Biochemist: Which surface of this bacterial DUF6036 domain-containing protein does the minibinder cover?

Target sequence: MDIESLLKSLNANKVVYVIIGAMAFPYYGYSRSTLDIDIFIKPTEDNAGRTLAALKKFGYDTADISINDLLTKKILIRQYSVETDIHPFVAGVTFAEVWKTKKKGDFESVPVYFPSLKALIKMKRAAGRPKDKEDLKYLRKLK

Starting binder: MYIIMIDNEPTSDQMDEINRLARKIVESDPEERQRYIEALRAFGKRQGLDLEIFPKPDPGDPNQ

The two are predicted to dock like this:
């Protein structure tokens, strides 16, 4: 199982999502190691259903995940090689705001969307950790 | 494989601890794994997080 195959499954199932967190940093020329992918999904029943289908086709056991869970809960999937976090909400922003200003990019030749720099800064500011403050110093320089 | 569901917005510090314990669950042998699962549940309770943990056996995982 790998991140490229997960993203291909999300795209094939027409999931509306944006890649957030540390995986968005290389798009802006800021590199940090990361073990996980953070996926911000549009919080609608139709999109939650598409997300479930994509996770199942990728190979996750989704029997305990309902549509309502995908609308109301952060879903953290933990295994040896890939950590996948599904977010129907994110502190500091709304999905609509992030979607409206999204930037088109690629992850290993898979077409994806990333947040605008402004949205990324808002998310990091809301998080408030020391490593988020270091990320903020770099991101603010990219204006 | 484990699935963790959280119905609140964890603070960044709470998320760091959740991830630390979740990695311990994945990395540990079965006896230590149960200790970390209980620690994660206790952490959620202390923090007011509504945390659910679902084990999903992977046939290729020797440490299930």
């Amino acid at each position: 199982m790998d991140i490229e195959s997960l993203l291909k499954s999300l795209n094939a199932n027409k999931v509306v999502y944006v890649i957030i967190g540390a995986m968005a940093f290389p798009y802006y020329g800021y590199s940090r190691s990361t073990l996980d992918i953070d996926i911000f999904i549009k919080p609608t029943e139709d999109n939650a259903g598409r997300t479930l289908a994509a996770l199942k086709k990728f190979g996750y056991d989704t029997a305990d995940i309902s549509i309502n869970d995908l609308l109301t809960k952060k879903i953290l999937i933990r295994q040896y090689s890939v950590e996948t976090d599904i977010h129907p909400f994110v502190a500091g922003v709304t999905f609509a705001e992030v979607w409206k200003t999204k930037k088109k990019g690629d992850f290993e030749s898979v077409p994806v969307y990333f947040p605008s720099l402004k949205a990324l800064i808002k998310m990091k500011r809301a998080a408030g950790r020391p490593k988020d403050k270091e990320d903020l110093k770099y991101l603010r320089k990219l204006k | 494989m484990y699935i963790i569901m959280i119905d609140n917005e964890p603070t960044s510090d709470q998320m760091d601890e959740i991830n630390r314990l979740a990695r311990k669950i994945v990395e540990s042998d079965p006896e230590e794994r149960q200790r970390y699962i209980e620690a994660l549940r206790a952490f959620g309770k202390r923090q007011g997080l509504d945390l659910e943990i679902f084990p999903k056996p992977d046939p290729g995982d020797p440490n299930q």

Structural biologist: Mainly an exposed strand, target Lys74 to Arg78, which pairs with the binder's first strand. The binder's first helix reaches target Glu83 and Arg129, and its second strand meets target Asp61, Asp64 and Lys73. Every structure and outcome here is computed, with no affinity measured.

Biochemist: The starting design is our reference, the best so far. What about Ile6 to Tyr, Glu9 to Gln and Asp13 to Glu?

Structural biologist: That candidate is expected to reduce affinity. Tyr6 maintains strand pairing and Glu13 has no stable partner, while Gln9, in the following loop, loses the salt bridge to target Lys74. The missing charge may matter, but the substitutions cannot be separated.

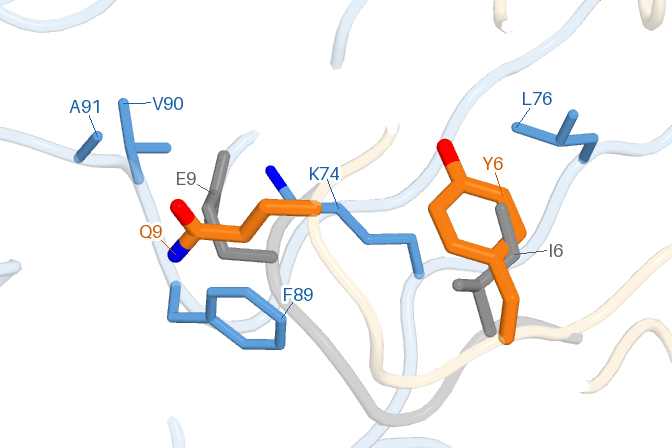
Ile6 to Tyr and Glu9 to Gln near target Lys74, Leu76 and Phe89, with old side chains gray, new ones orange and target residues blue. Throughout, dashed lines are the polar contacts of just the one model drawn; some don't hold up in repeat predictions, and the text doesn't count them.

Biochemist: Asn19 to Phe, in the first helix?

Structural biologist: Expect a large reduction in affinity. Phenylalanine touches target Leu76 but cannot replace asparagine's hydrogen bond to target Arg78. Binder Glu9 and Pro10 also lose target Lys74, suggesting that the ring disturbs the fit.

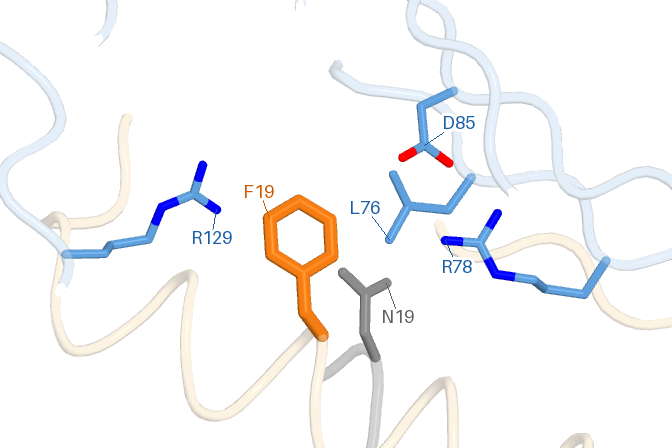
Asn19 to Phe beside target Leu76 and Arg78.

Biochemist: Asp7 to Asn, Glu9 to Met and Glu52 to Trp?

Structural biologist: Affinity is expected to fall. Asn7 and second-strand Trp52 still touch target Lys73, and Met9 lies against target Phe89 and Ala91. However, the glutamates' salt bridges to target Lys73 and Lys74 vanish, and packing probably cannot compensate.

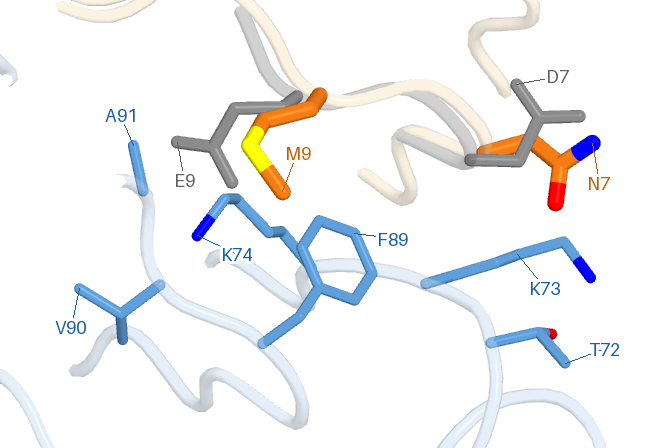
Glu9 to Met and Asp7 to Asn near target Lys73, Lys74 and Phe89.

Biochemist: Glu38 to Asp, in the second helix?

Structural biologist: This is expected to enhance affinity, and becomes the reference. Neither side chain holds a lasting contact with the target, so the contacts leave the gain unexplained.

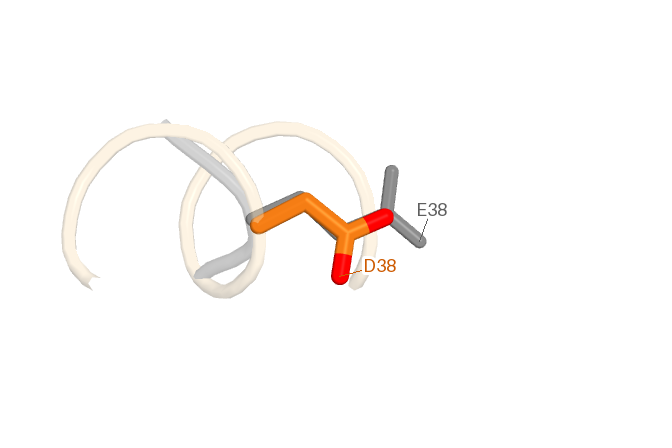
Glu38 to Asp, with no target residue close enough to show.

Biochemist: Arg23 to Tyr in the first helix, with Phe54 to His in the second strand?

Structural biologist: The pair is expected to reduce affinity. Tyr23 gives up a salt bridge to target Glu83, while His54 still rests against target Asp64. That alone does not establish the cause.

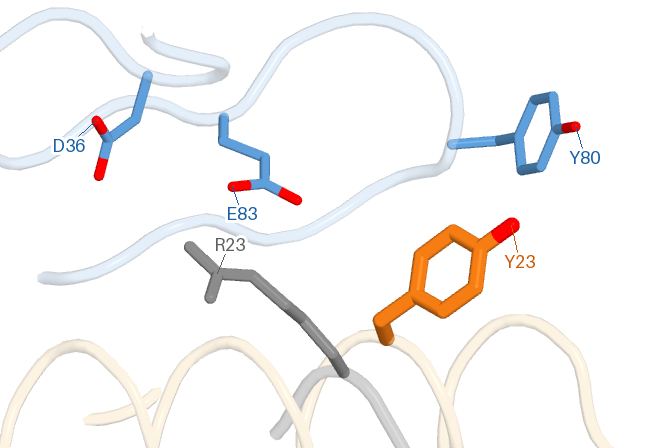
Arg23 to Tyr near target Tyr80 and Glu83.

Biochemist: Tyr2 to Leu, Met5 to Lys and Asp7 to Ala?

Structural biologist: Enhanced affinity is expected, and all three enter the reference. Leu2 preserves backbone pairing with target Arg78, while Ala7 surrenders a salt bridge to target Lys73. Lys5, on the first strand, retains much of methionine's packing and adds a salt bridge to target Asp69 and a hydrogen bond to the target's Asp64 backbone. That plausibly helps, though its contribution is not isolated.

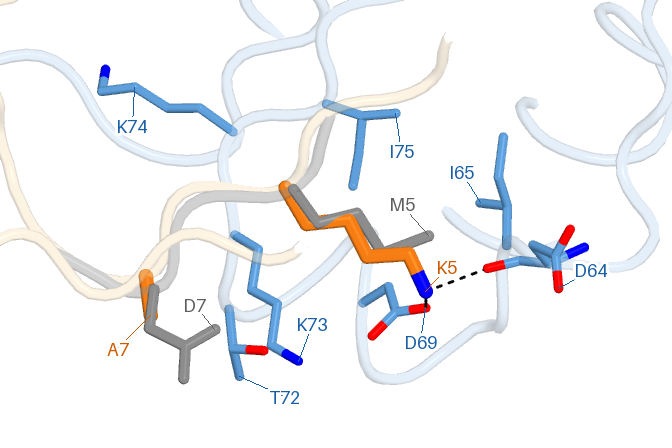
Met5 to Lys and Asp7 to Ala near target Asp64, Asp69 and Lys73.

Biochemist: And Phe54 to His alone?

Structural biologist: Expected affinity is essentially unchanged, so the reference stays. Either ring lies against target Asp64. This points toward Tyr23 in the earlier pair, although the reference has since changed.

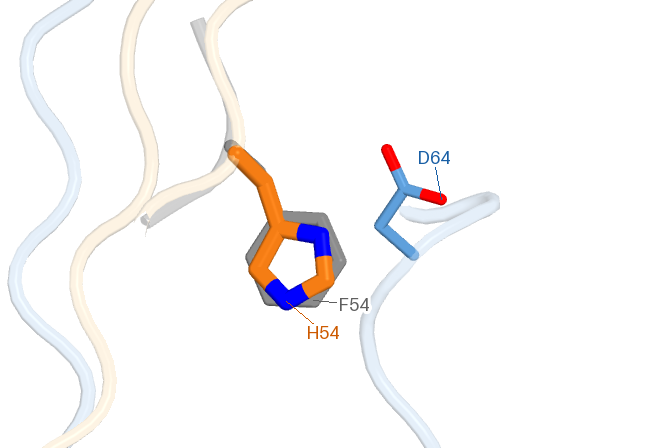
Phe54 to His beside target Asp64.

Biochemist: Met1 to Arg, Leu2 to Val and Val26 to Ser?

Structural biologist: These should leave affinity about level. At the strand's tip, Arg1 keeps target Gln79 but loses target Asp61. Val2 touches target Arg78, whose backbone gains a hydrogen bond from Ser26 in the first helix. With no net predicted benefit, none is retained.

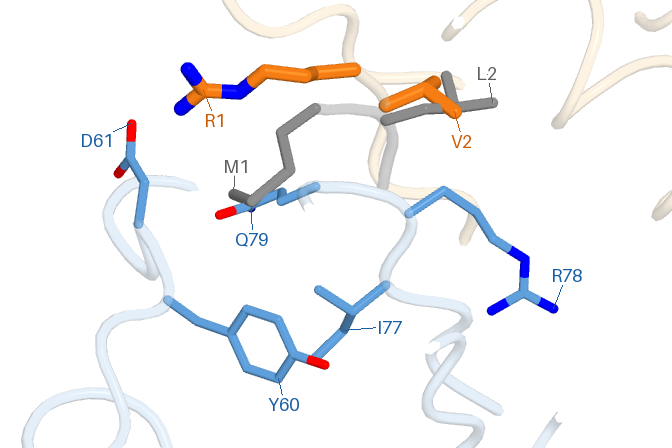
Met1 to Arg and Leu2 to Val near target Asp61, Arg78 and Gln79.

Biochemist: Ile4 to Tyr, midway along the first strand?

Structural biologist: It is expected to reduce affinity sharply. Tyrosine keeps the pairing and packing with target Leu76 and reaches target Arg78, but binder Ser12 loses a hydrogen bond to target Asp132. Perhaps the ring fits this spot less well than isoleucine's compact, branched shape.

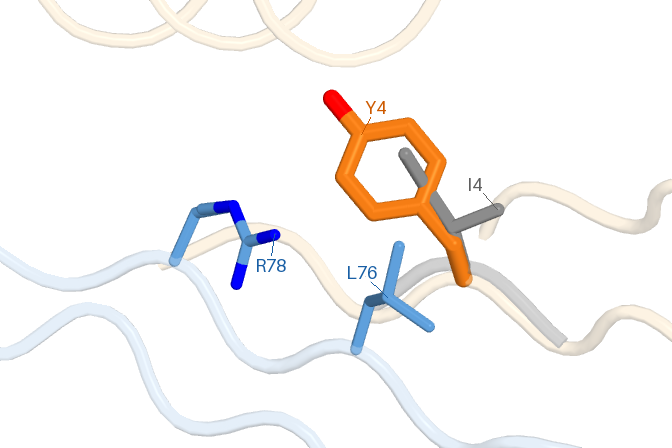
Ile4 to Tyr beside target Leu76 and Arg78.

Biochemist: Lys5 to Leu with Glu9 to Val?

Structural biologist: A steep drop in affinity is expected. Leu5 preserves packing but forfeits the polar bonds to target Asp64 and Asp69, and Val9 cannot pair with target Lys74. Binder Asp16 also loses its salt bridge to target Arg129. Hydrophobic groups seem poor replacements for these charges.

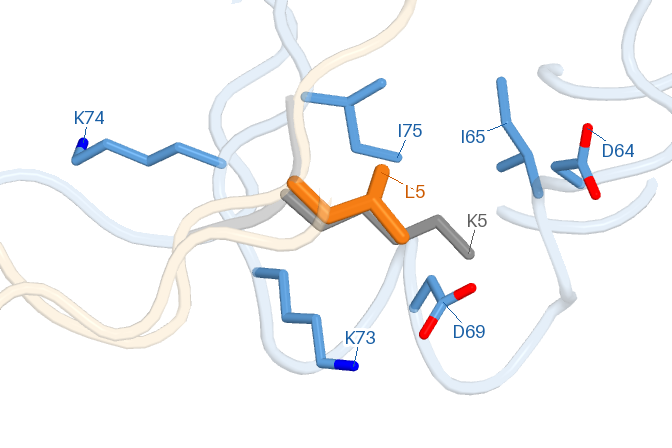
Lys5 to Leu near target Asp64, Asp69 and Ile75.

Biochemist: Met1 to Lys and Val26 to Leu?

Structural biologist: No appreciable change in affinity is expected, and the reference stands. Lys1 only grazes the target, while the longer Leu26 settles against target Arg78. Binder Lys56 loses its salt bridges to target Asp61 and Asp64, so those may be dispensable.

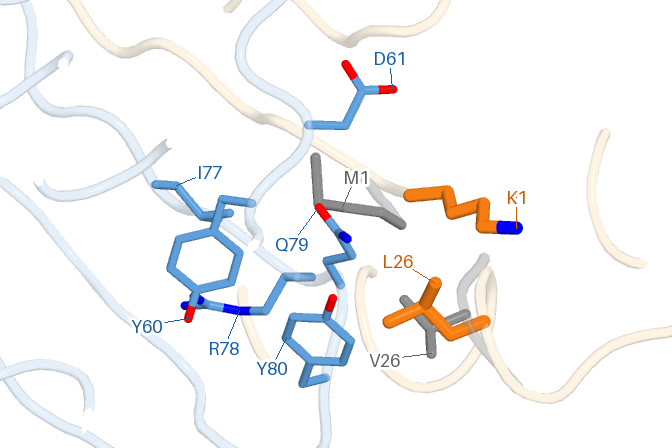
Met1 to Lys and Val26 to Leu near target Arg78 and Gln79.

Biochemist: Asn8 to Arg, in the loop?

Structural biologist: Predicted affinity holds steady, so Asn8 remains. Both residues merely brush target Phe89, and arginine, though also near target Lys74, finds no partner for its charge.

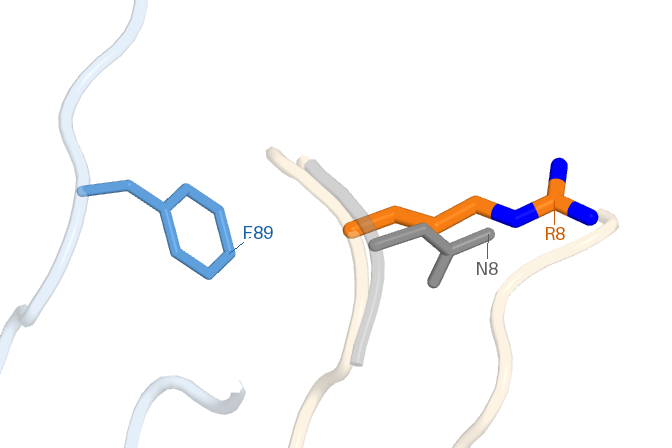
Asn8 to Arg near target Phe89.

Biochemist: Glu9 to Arg, Asp13 to Tyr and Met15 to Val?

Structural biologist: Together they are expected to reduce affinity greatly. Arg9 replaces the partner of target Lys74 with a like charge, a plausible cause. In the first helix, Tyr13 stays marginal to the interface and Val15 loses a faint contact with target Leu76.

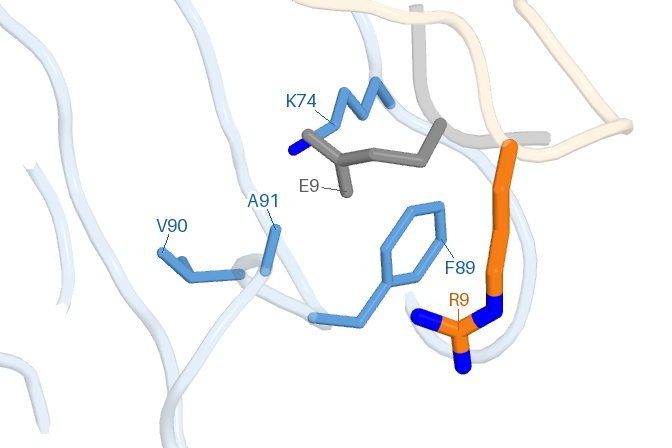
Glu9 to Arg near target Lys74, Phe89 and Ala91.

Biochemist: Arg23 to Leu?

Structural biologist: Affinity is expected to stay much the same, and Arg23 is kept. The salt bridge to target Glu83 disappears here too, so its loss is an unlikely explanation for the earlier tyrosine result.

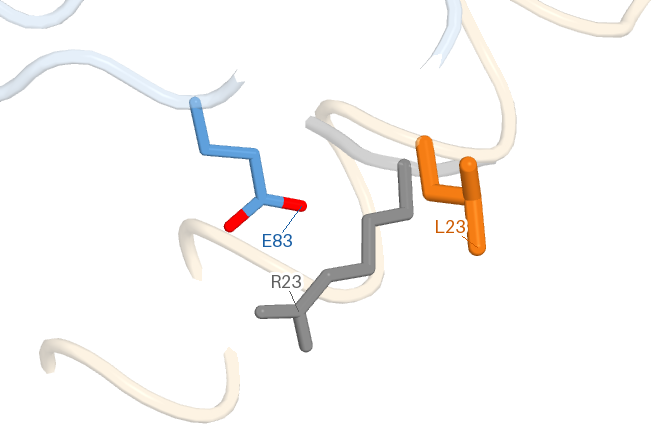
Arg23 to Leu near target Glu83.

Biochemist: Ile4 to Phe with Lys5 to Arg?

Structural biologist: Much reduced affinity is expected. Arg5 keeps the bonds to target Asp64 and Asp69 but brings its charge close to target Lys73. Phe4 still meets target Leu76, yet places a ring where tyrosine fared badly. Either could contribute.

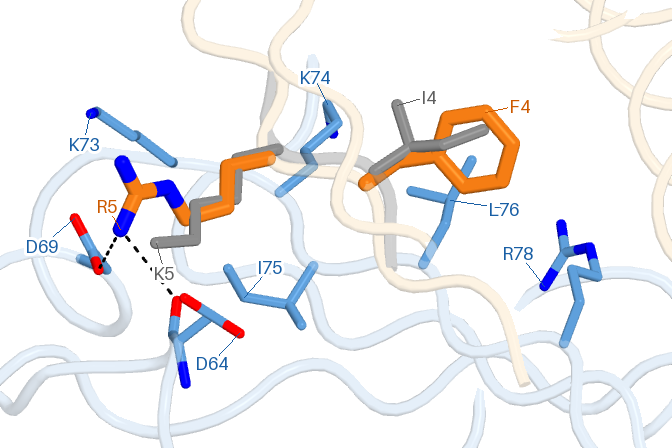
Lys5 to Arg and Ile4 to Phe near target Asp69, Lys73 and Leu76.

Biochemist: Leu2 to Met, Ile4 to Val and Glu9 to Asp?

Structural biologist: This combination is expected to reduce affinity. Met2 and Val4 maintain pairing and touch target Arg78 and Leu76, respectively. Asp9 keeps the charge yet loses target Lys74, suggesting that reach matters too.

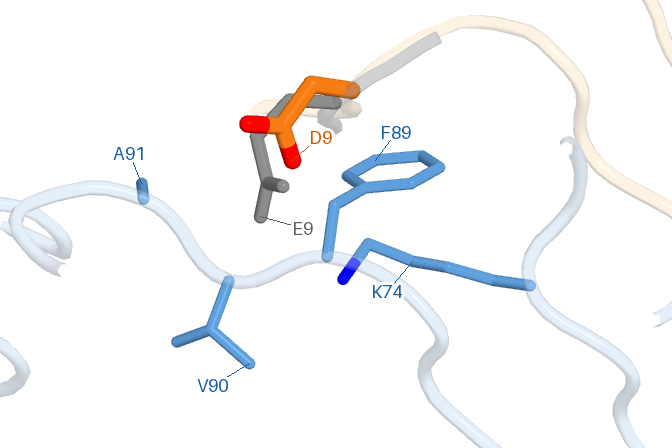
Glu9 to Asp near target Lys74 and Phe89.

Biochemist: Ser12 to Asp, early in the first helix, with Pro57 to Trp in the tail?

Structural biologist: They are expected to enhance affinity, giving a new reference. Asp12 trades serine's hydrogen bond to target Asp132 for a salt bridge and backbone hydrogen bond with target Arg129, and binder Asp16 gains target Lys131. These may outweigh repulsion from target Asp132. Trp57 has no persistent target contact, but an indirect contribution remains possible.

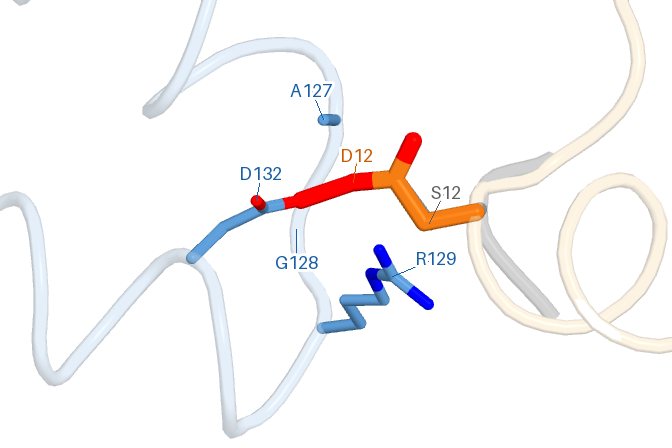
Ser12 to Asp near target Ala127, Arg129 and Asp132.

Biochemist: Ile4 to Ala, Lys5 to Gln and Asp13 to His?

Structural biologist: Expected affinity falls substantially. Ala4 keeps its backbone pairing but no longer packs against target Leu76. Gln5 hydrogen-bonds to target Asp69 without the charge pairing. His13's new contact with target Arg129 apparently cannot offset these losses.

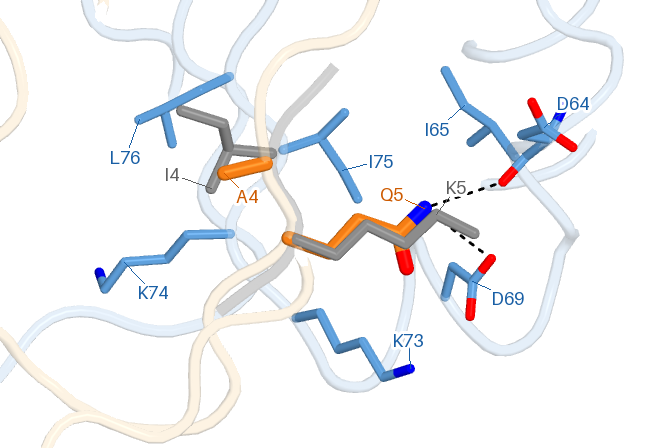
Lys5 to Gln and Ile4 to Ala near target Asp69 and Leu76.

Biochemist: Which design comes out best overall?

Structural biologist: The one carrying Leu2, Lys5, Ala7, Asp12, Asp38 and Trp57. It is expected to enhance affinity greatly over the start, and its interface is confidently predicted.

Final binder: MLIIKIANEPTDDQMDEINRLARKIVESDPEERQRYIDALRAFGKRQGLDLEIFPKWDPGDPNQ

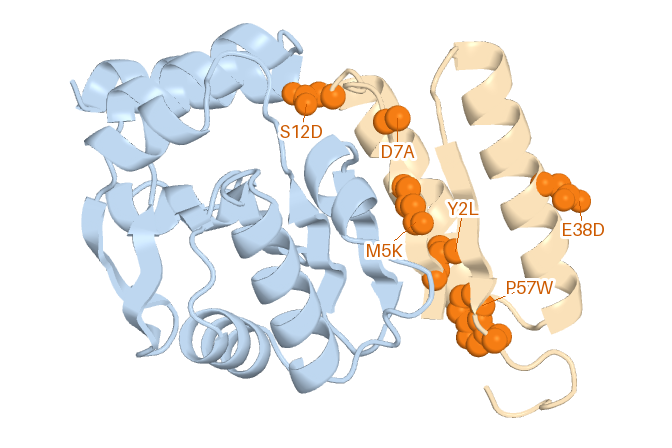
The final complex, with the target pale blue, the binder pale orange and side chains that differ from the start as orange spheres.

Biochemist: So what does this target want?

Structural biologist: The predictions favor a strand paired through binder positions 2, 4 and 6, with Ile4 against target Leu76 and Asn19 hydrogen-bonding to target Arg78. Around that core they favor matched charges: Lys5 for target Asp69, Glu9 for target Lys74, and Asp12 and Asp16 for target Arg129 and Lys131, although none of these is tested alone. Binder positions 1, 8, 26 and 54 appear more forgiving. The predictions argue against aromatic rings at 4 or 19, and probably against shrinking Ile4, neutralizing Lys5, or shortening, neutralizing or reversing the charge of Glu9.